Biochemist: A tyrosine on a helix sits amid the antibody's heavy-chain loops. It belongs to our target, a Tsi6 family immunity protein from Vandammella animalimorsus.

The target sequence is: MIIEDLLTAIAKAKEMTEFRLNVNRNYGVYIHAKEQLENMQDAVAGKISIDGLVIDIGIMAVKELEASDPEYADALSLAAYLFKQWFSRMS

The starting antibody Fv is: VH: EVQLQQSGPELEKPGASVKISCKASGYTFTRYLMNWVKQSNGKSLEWIGNIFVRVNYISYNQKFKGRATLTVDKSSSTAYMQLKSLTSEDSAVYYCARAEVFNPPMEYWGQGTTLTVSS VL: DIQMTQSPASLSASVGETVTITCRASKNINNELAWYQQKQGKSPQLLVYNANSLAEGVPSRFSGSGSGTQFSLKINSLQPEDFGSYYCQHYHVNPYTFGGGTKLEIK

Predicted starting complex, target first:
Amino acid sequence: MIIEDLLTAIAKAKEMTEFRLNVNRNYGVYIHAKEQLENMQDAVAGKISIDGLVIDIGIMAVKELEASDPEYADALSLAAYLFKQWFSRMS
Amino acid sequence: EVQLQQSGPELEKPGASVKISCKASGYTFTRYLMNWVKQSNGKSLEWIGNIFVRVNYISYNQKFKGRATLTVDKSSSTAYMQLKSLTSEDSAVYYCARAEVFNPPMEYWGQGTTLTVSS
Amino acid sequence: DIQMTQSPASLSASVGETVTITCRASKNINNELAWYQQKQGKSPQLLVYNANSLAEGVPSRFSGSGSGTQFSLKINSLQPEDFGSYYCQHYHVNPYTFGGGTKLEIK
């Protein structure tokens, strides 16, 4: 149940990130978000270890995107929020 | 000044439902979690659940899932907790409490709402 | 669910004394523990978060310590306004359970 919501949230945030990267491929915020979302997806799938994994896209979304791109900030914040809950269960 | 103002005391019969409100002021309502906490016998505290207001994502303590419903009205900065199928064990003080999304301890609490369930 | 075992259940102390309240988690919760104070007839108030960080406006005579499963709240130089109840709570995983509370009475 939590894992299904998490995978849905990651997928939506990845889609929105790819759309934005197609418009501005060099914006560091989008590049960072893509990397972290991929790491989150791979961690949930068991492809990488969660040891030492740090996800900060929720904090980044508030600082960088909340005012200028609130729909994208929402998607990143939800994915980060749910990942933290999932991560806590696996630790 | 952050304030959480809860609705007044409730008296109900077993089997009824109640909806408690929590009106927030002094901060941006959508940026935070709103938690609900039950205090029984003036001592025992239980976390009911919370809502991530901006994205309307609700997490429940399994103990209350199916009986508690958490909602928000963003336009009035008001959170609600509805509890149905009341029993005498639901007699308690209920608090709303604000937390940061990524820093879950509850910084600001409402004044509490006393619910009495009696036959 | 992670159980939080808080001790003592009650405690009497004199003004000026140093007291320590403990909280044990049934599983590792890292540093994800908060302490709350509740005065008679009032709402709880956050004292400590992340095990050892003081909330805004909390006097420095309060301190939190611990990690993993063992945690303590220490009150140095106890003041009359410190009496009331104290609760720990973890926020590691849902549900975010509380300890049973410690009632602190001033002699």

Structural biologist: That tyrosine is Y81. None of these binders has been made or assayed; structures and outcomes alike are predictions. H: and L: mark the binder's heavy and light chains, each numbered sequentially, and target residues have no prefix.

Biochemist: What comes of H:R31A, H:V55P, H:N103G and L:H92D? H:R31 forms a salt bridge with E66, H:V55 touches D74 and L78, L:H92 hydrogen-bonds to S88, and H:N103 has no stable partner.

Structural biologist: They are predicted to diminish binding. Alanine only grazes E66, proline keeps just L78, and aspartate still bonds to S88. Giving up the E66 contact may be the cost.

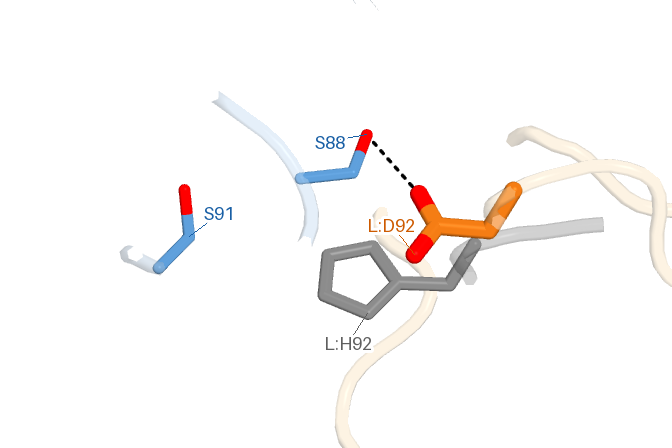
L:H92D near S88 and S91, with the old side chain gray, the new one orange and target residues blue. In every panel, a dashed line is a polar contact in that particular model; only those that persist from model to model count as bonds in the text.

Biochemist: And H:R31K, H:Y57N and H:P104A? In CDR-H2, H:Y57 hydrogen-bonds to D5 and lies against L78 and L82; H:P104 makes no lasting contact.

Structural biologist: This design is predicted to bind much more weakly. Lysine misses E66, asparagine retains only L78, and the antibody shifts. Asparagine seems too short to span the tyrosine's site.

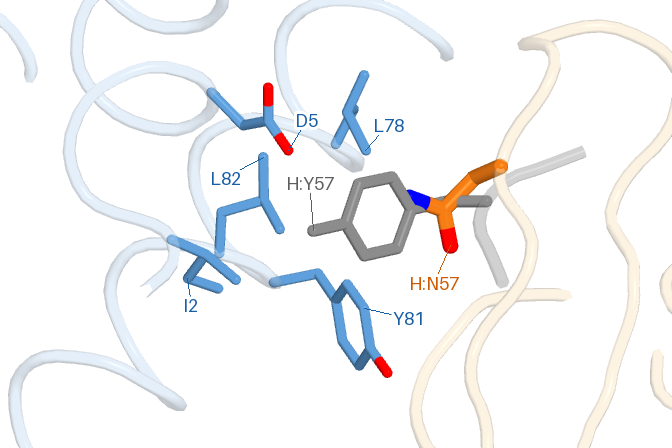
H:Y57N with D5, L78 and L82.

Biochemist: What about H:L33R alone, where the CDR-H1 leucine rests against Y81?

Structural biologist: It is far inferior by the score. Arginine still meets Y81, but H:V101 loses that ring and H:V55 loses L78. A long, charged side chain probably disrupts this hydrophobic cluster.

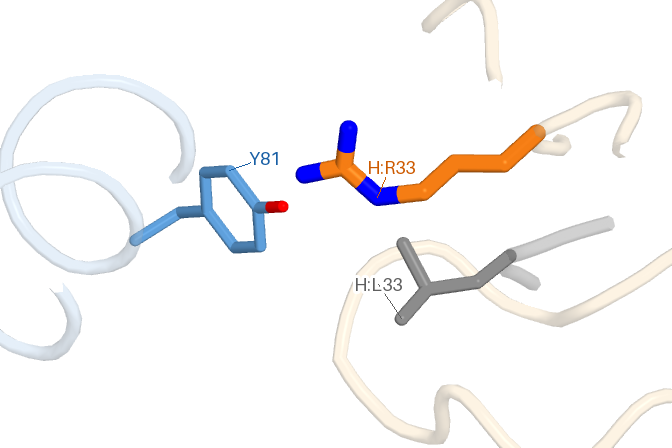
H:L33R beside Y81.

Biochemist: Take H:R31G, H:F52P, H:Y57K and H:F102V. H:F52 touches S77 and Y81, while H:F102, in CDR-H3, covers G58, A80 and Y81.

Structural biologist: Together they are predicted to impair binding severely. The antibody cannot be placed reliably, so I can only suspect that too much aromatic surface is gone.

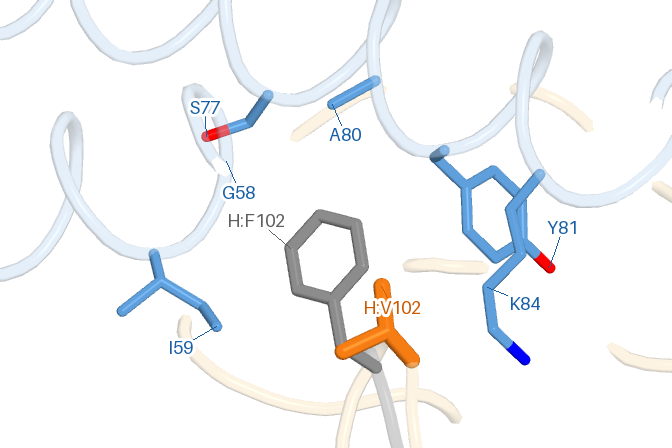
H:F102V, overlaid on the earlier pose, near G58, A80 and Y81.

Biochemist: How do H:N50Y, H:V101W and L:H92S fare? H:N50 grazes Y81, and H:V101 sits against it.

Structural biologist: Much weaker binding is predicted, with no dependable arrangement of the complex. Two bulkier residues might crowd Y81, though the serine could also contribute.

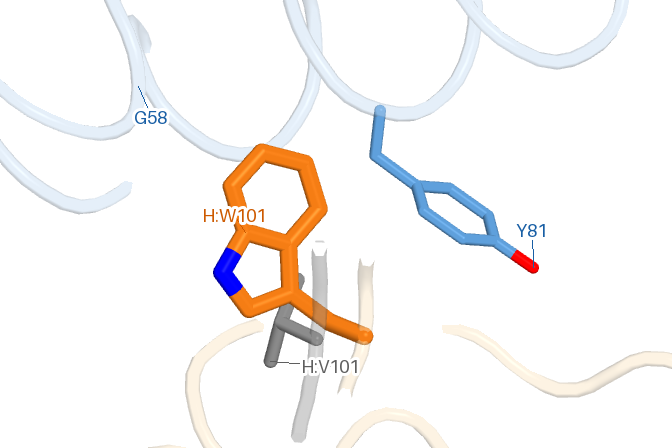
H:V101W with G58 and Y81.

Biochemist: Consider H:L33I, H:R54T, H:V55Y and H:S59G. H:R54 pairs with E66 and D74 and hydrogen-bonds to S77; H:S59 brushes Y81 and Q85.

Structural biologist: These are predicted to diminish binding greatly. Isoleucine keeps Y81, tyrosine bonds to the backbone of D74 and A75, and threonine bonds to D74. Those neutral contacts may not replace a positive charge beside two acids.

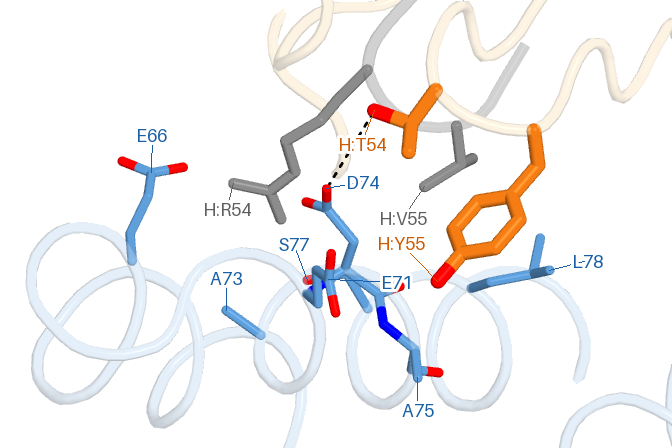
H:V55Y and H:R54T with E66, D74, A75 and L78.

Biochemist: What if that arginine changes alone, as H:R54K?

Structural biologist: Predicted binding is about unchanged, so the starting design remains the running best. Lysine keeps the D74 salt bridge without reaching E66 or S77, suggesting that D74 is the partner that matters here.

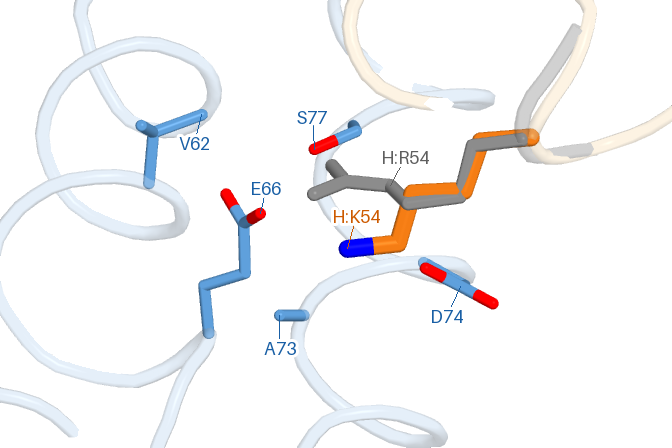
H:R54K near E66, D74 and S77.

Biochemist: Suppose H:R54K joins H:Y57D, H:S59G and H:P104L, replacing the tyrosine that reaches D5.

Structural biologist: By the score, that is far inferior. The antibody moves, aspartate contacts Y81 instead, and H:F102 leaves that ring. A carboxylate plausibly suits neither acidic D5 nor the neighboring leucines.

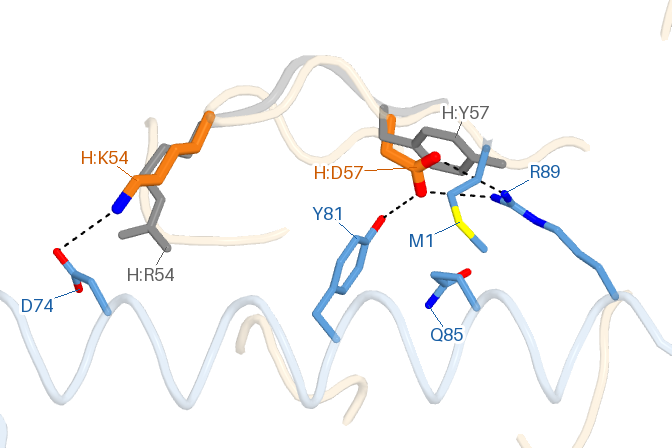
H:Y57D and H:R54K near D74 and Y81, with the old binder overlaid on the new pose.

Biochemist: And H:F52M, at the phenylalanine over S77 and Y81?

Structural biologist: It is predicted to boost binding and enters the running best. Methionine keeps both contacts and adds L78, perhaps because a flexible hydrophobic chain can follow the helix surface.

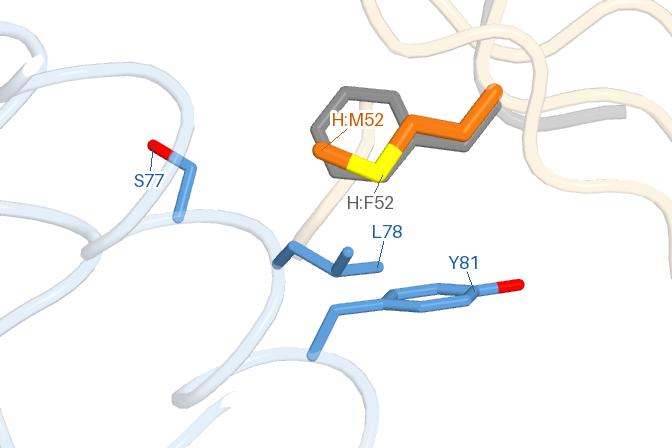
H:F52M with S77, L78 and Y81.

Biochemist: From there, what do H:R31L, H:M52N and H:Y57G do? The old residues reach E66, Y81 and D5, respectively.

Structural biologist: They are predicted to impair binding sharply, and no trustworthy placement emerges. Asparagine and glycine would presumably leave L78 and L82 poorly covered.

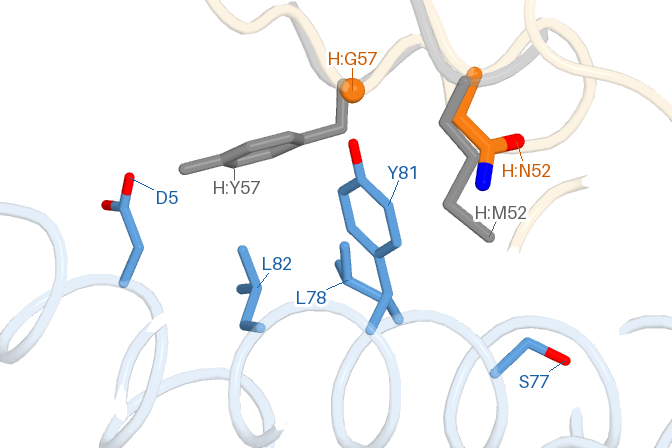
H:Y57G and H:M52N, overlaid on the earlier pose, with D5, L78, Y81 and L82.

Biochemist: How about H:R54K, H:Y57N, L:E32Q and L:N94V? L:E32 forms a salt bridge with K84, and the L:N94 backbone bonds to R89.

Structural biologist: The design is predicted to bind far more weakly. Valine preserves the backbone bond, but glutamine only skims K84 and S88, and asparagine loses D5 and L82. Either loss could be responsible.

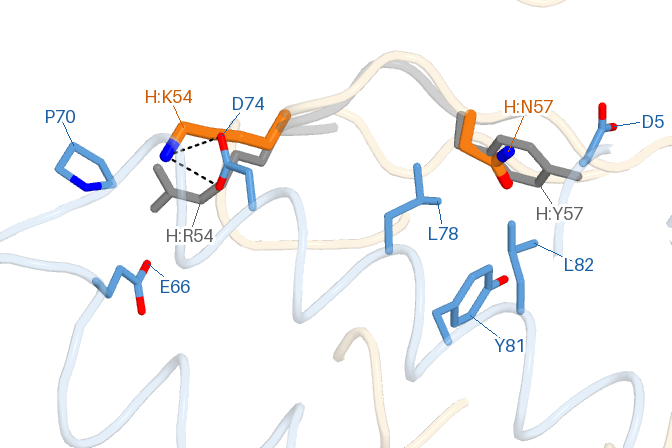
H:Y57N and H:R54K with D5, D74, L78 and L82.

Biochemist: What happens with H:V55Y, H:Y57D, H:S59G and H:F102G? Here H:V55 touches D74, and H:F102 covers G58, S77, A80 and Y81.

Structural biologist: The result is inferior by the score. The antibody repositions, with tyrosine on L78, aspartate on Y81 and glycine bonded backbone to backbone with I59. That probably falls short of replacing the original rings.

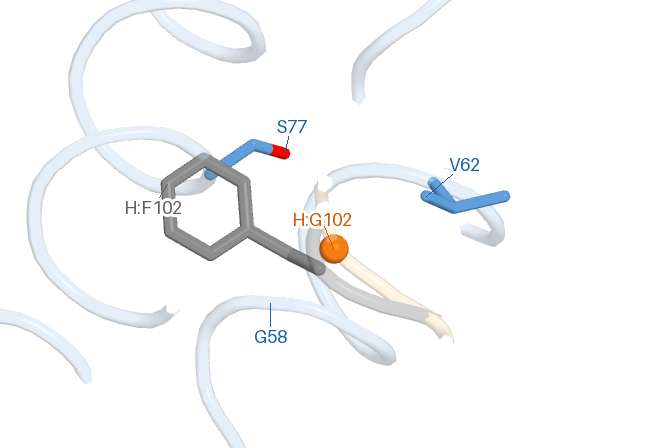
H:F102G near G58, V62 and S77, with the old binder overlaid on the new pose.

Biochemist: And H:Y57T, H:F102L, L:H92T and L:Y96H? In CDR-L3, L:Y96 hydrogen-bonds to Q85, as L:H92 does to S88.

Structural biologist: These are predicted to diminish binding steeply. The complex is too uncertain to read contacts from, though shrinking both heavy-chain aromatics is a plausible cause.

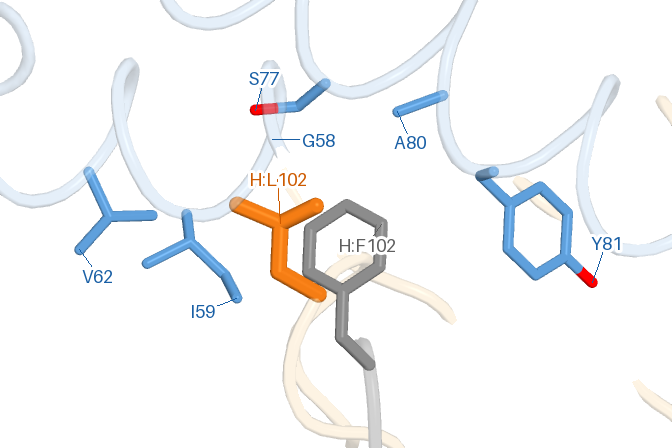
H:F102L with G58, A80 and Y81.

Biochemist: Take H:R31Y, H:V55P, H:N56G and L:H92N. H:R31 still pairs with E66, while H:N56 has no consistent contact.

Structural biologist: It is about level by the score, and the running best stands. Tyrosine lies against E66, proline grazes L78, and the asparagine backbone bonds to K84 and S88. New contacts between L:N94 and Q85 may offset the lost E66 salt bridges.

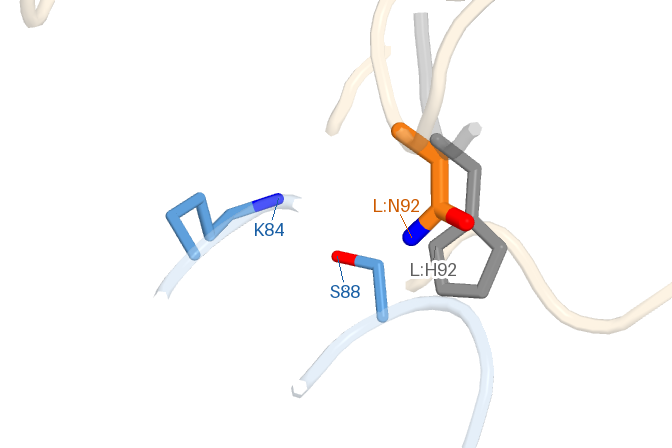
L:H92N beside K84 and S88.

Biochemist: What does H:R31Y do by itself, opposite E66?

Structural biologist: It is predicted to impair binding. The ring touches E66 but cannot form the salt bridge, and in this setting nothing appears to compensate.

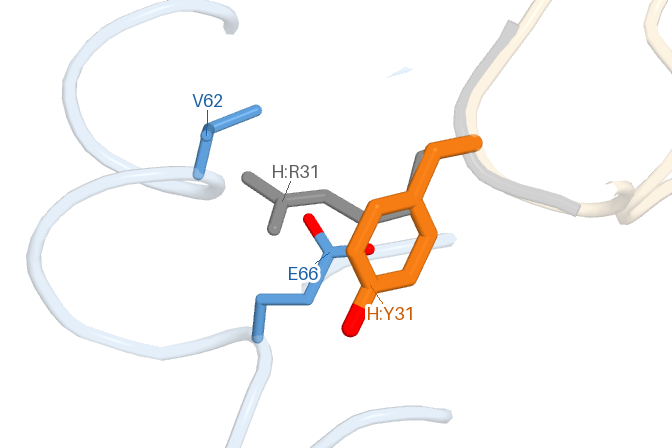
H:R31Y with V62 and E66.

Biochemist: Consider H:F29T, H:R54K and L:H92F. H:F29 has no regular target partner, H:R54 pairs with both acids, and L:H92 sits on S88.

Structural biologist: This design is predicted to bind more tightly, and all three edits carry forward. Phenylalanine rests on S88, its backbone bonding to K84 and S88. Lysine keeps D74, which H:R31 now also pairs with. Either region might explain the gain.

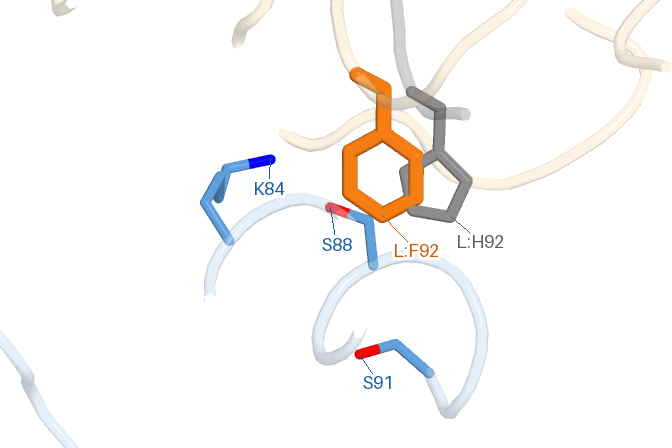
L:H92F near K84, S88 and S91.

Biochemist: What about H:R31Y, H:M52F, H:A99G and H:M106L? H:R31 now bridges E66 and D74, H:M52 touches L78 and Y81, and neither CDR-H3 residue steadily meets the target.

Structural biologist: They are predicted to improve binding, giving a new running best. Tyrosine covers V62, E66, A73 and S77 and hydrogen-bonds to D74. The restored phenylalanine regains S77, and H:F102 adds I59. The tyrosine seems better seated in this background, although no edit is isolated.

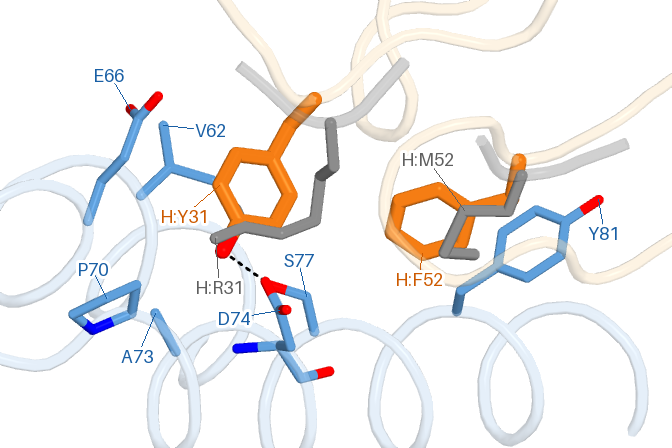
H:R31Y and H:M52F with V62, E66, D74, S77 and Y81.

Biochemist: And H:Y31F, H:L33V, H:F102Q and L:F92W? The old residues' partners include D74, Y81, A80 and S88, respectively.

Structural biologist: That design is far inferior by the score. Valine keeps Y81 and tryptophan reaches F87, but H:F31 lacks the D74 hydrogen bonds, and glutamine retains only G58 and I59. Losing the hydroxyl and the CDR-H3 ring probably outweighs any gain.

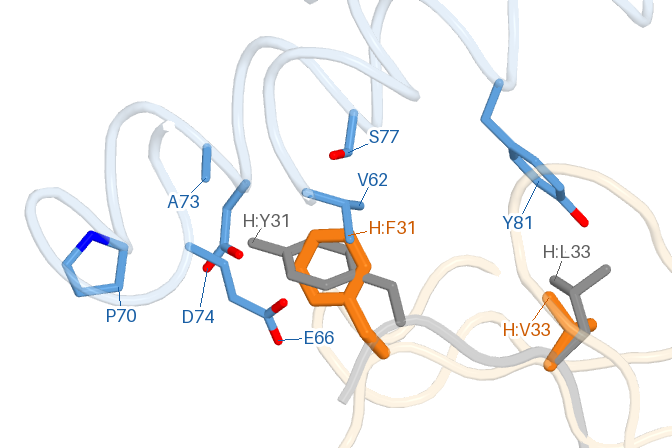
H:Y31F and H:L33V with E66, D74 and Y81.

Biochemist: Which design comes out best overall?

Structural biologist: The one carrying H:F29T, H:R31Y, H:R54K, H:A99G, H:M106L and L:H92F. It is predicted to bind far more tightly than the start, with a confidently modelled interface.

Its sequence is: VH: EVQLQQSGPELEKPGASVKISCKASGYTTTYYLMNWVKQSNGKSLEWIGNIFVKVNYISYNQKFKGRATLTVDKSSSTAYMQLKSLTSEDSAVYYCARGEVFNPPLEYWGQGTTLTVSS VL: DIQMTQSPASLSASVGETVTITCRASKNINNELAWYQQKQGKSPQLLVYNANSLAEGVPSRFSGSGSGTQFSLKINSLQPEDFGSYYCQHYFVNPYTFGGGTKLEIK

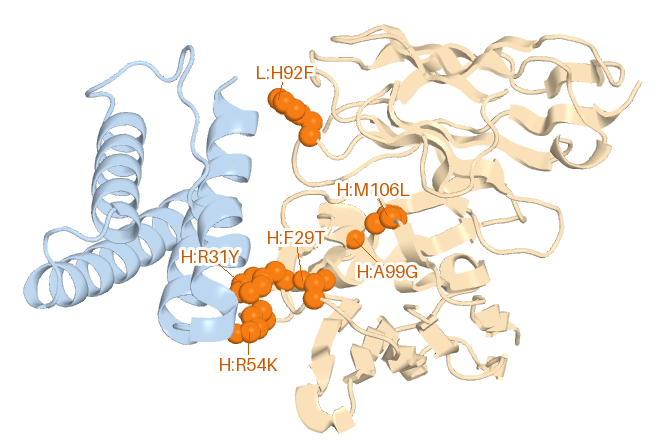
The final complex, with the target pale blue, the binder pale orange and side chains that differ from the start as orange spheres.

Biochemist: So what does this target want from a binder?

Structural biologist: The predictions favor hydrophobic side chains around Y81: H:L33, H:V101, aromatic H:F102, and phenylalanine or methionine at H:52. They favor H:Y57, whose ring and hydroxyl suit L78, L82 and D5. Every design replacing H:Y57 or H:F102 scores lower, though always with other edits present.

The acidic patch suits lysine or arginine at H:54, paired with D74. At H:31, arginine serves, while tyrosine appears favored where it also bonds to D74. On the light chain, the best design keeps acidic L:E32 against K84, L:F92 and L:V93 on S88, and polar L:N94 on Q85.

The predictions argue against arginine at H:33 and, less directly, against crowding Y81 with larger rings or neutralizing H:54 or L:32.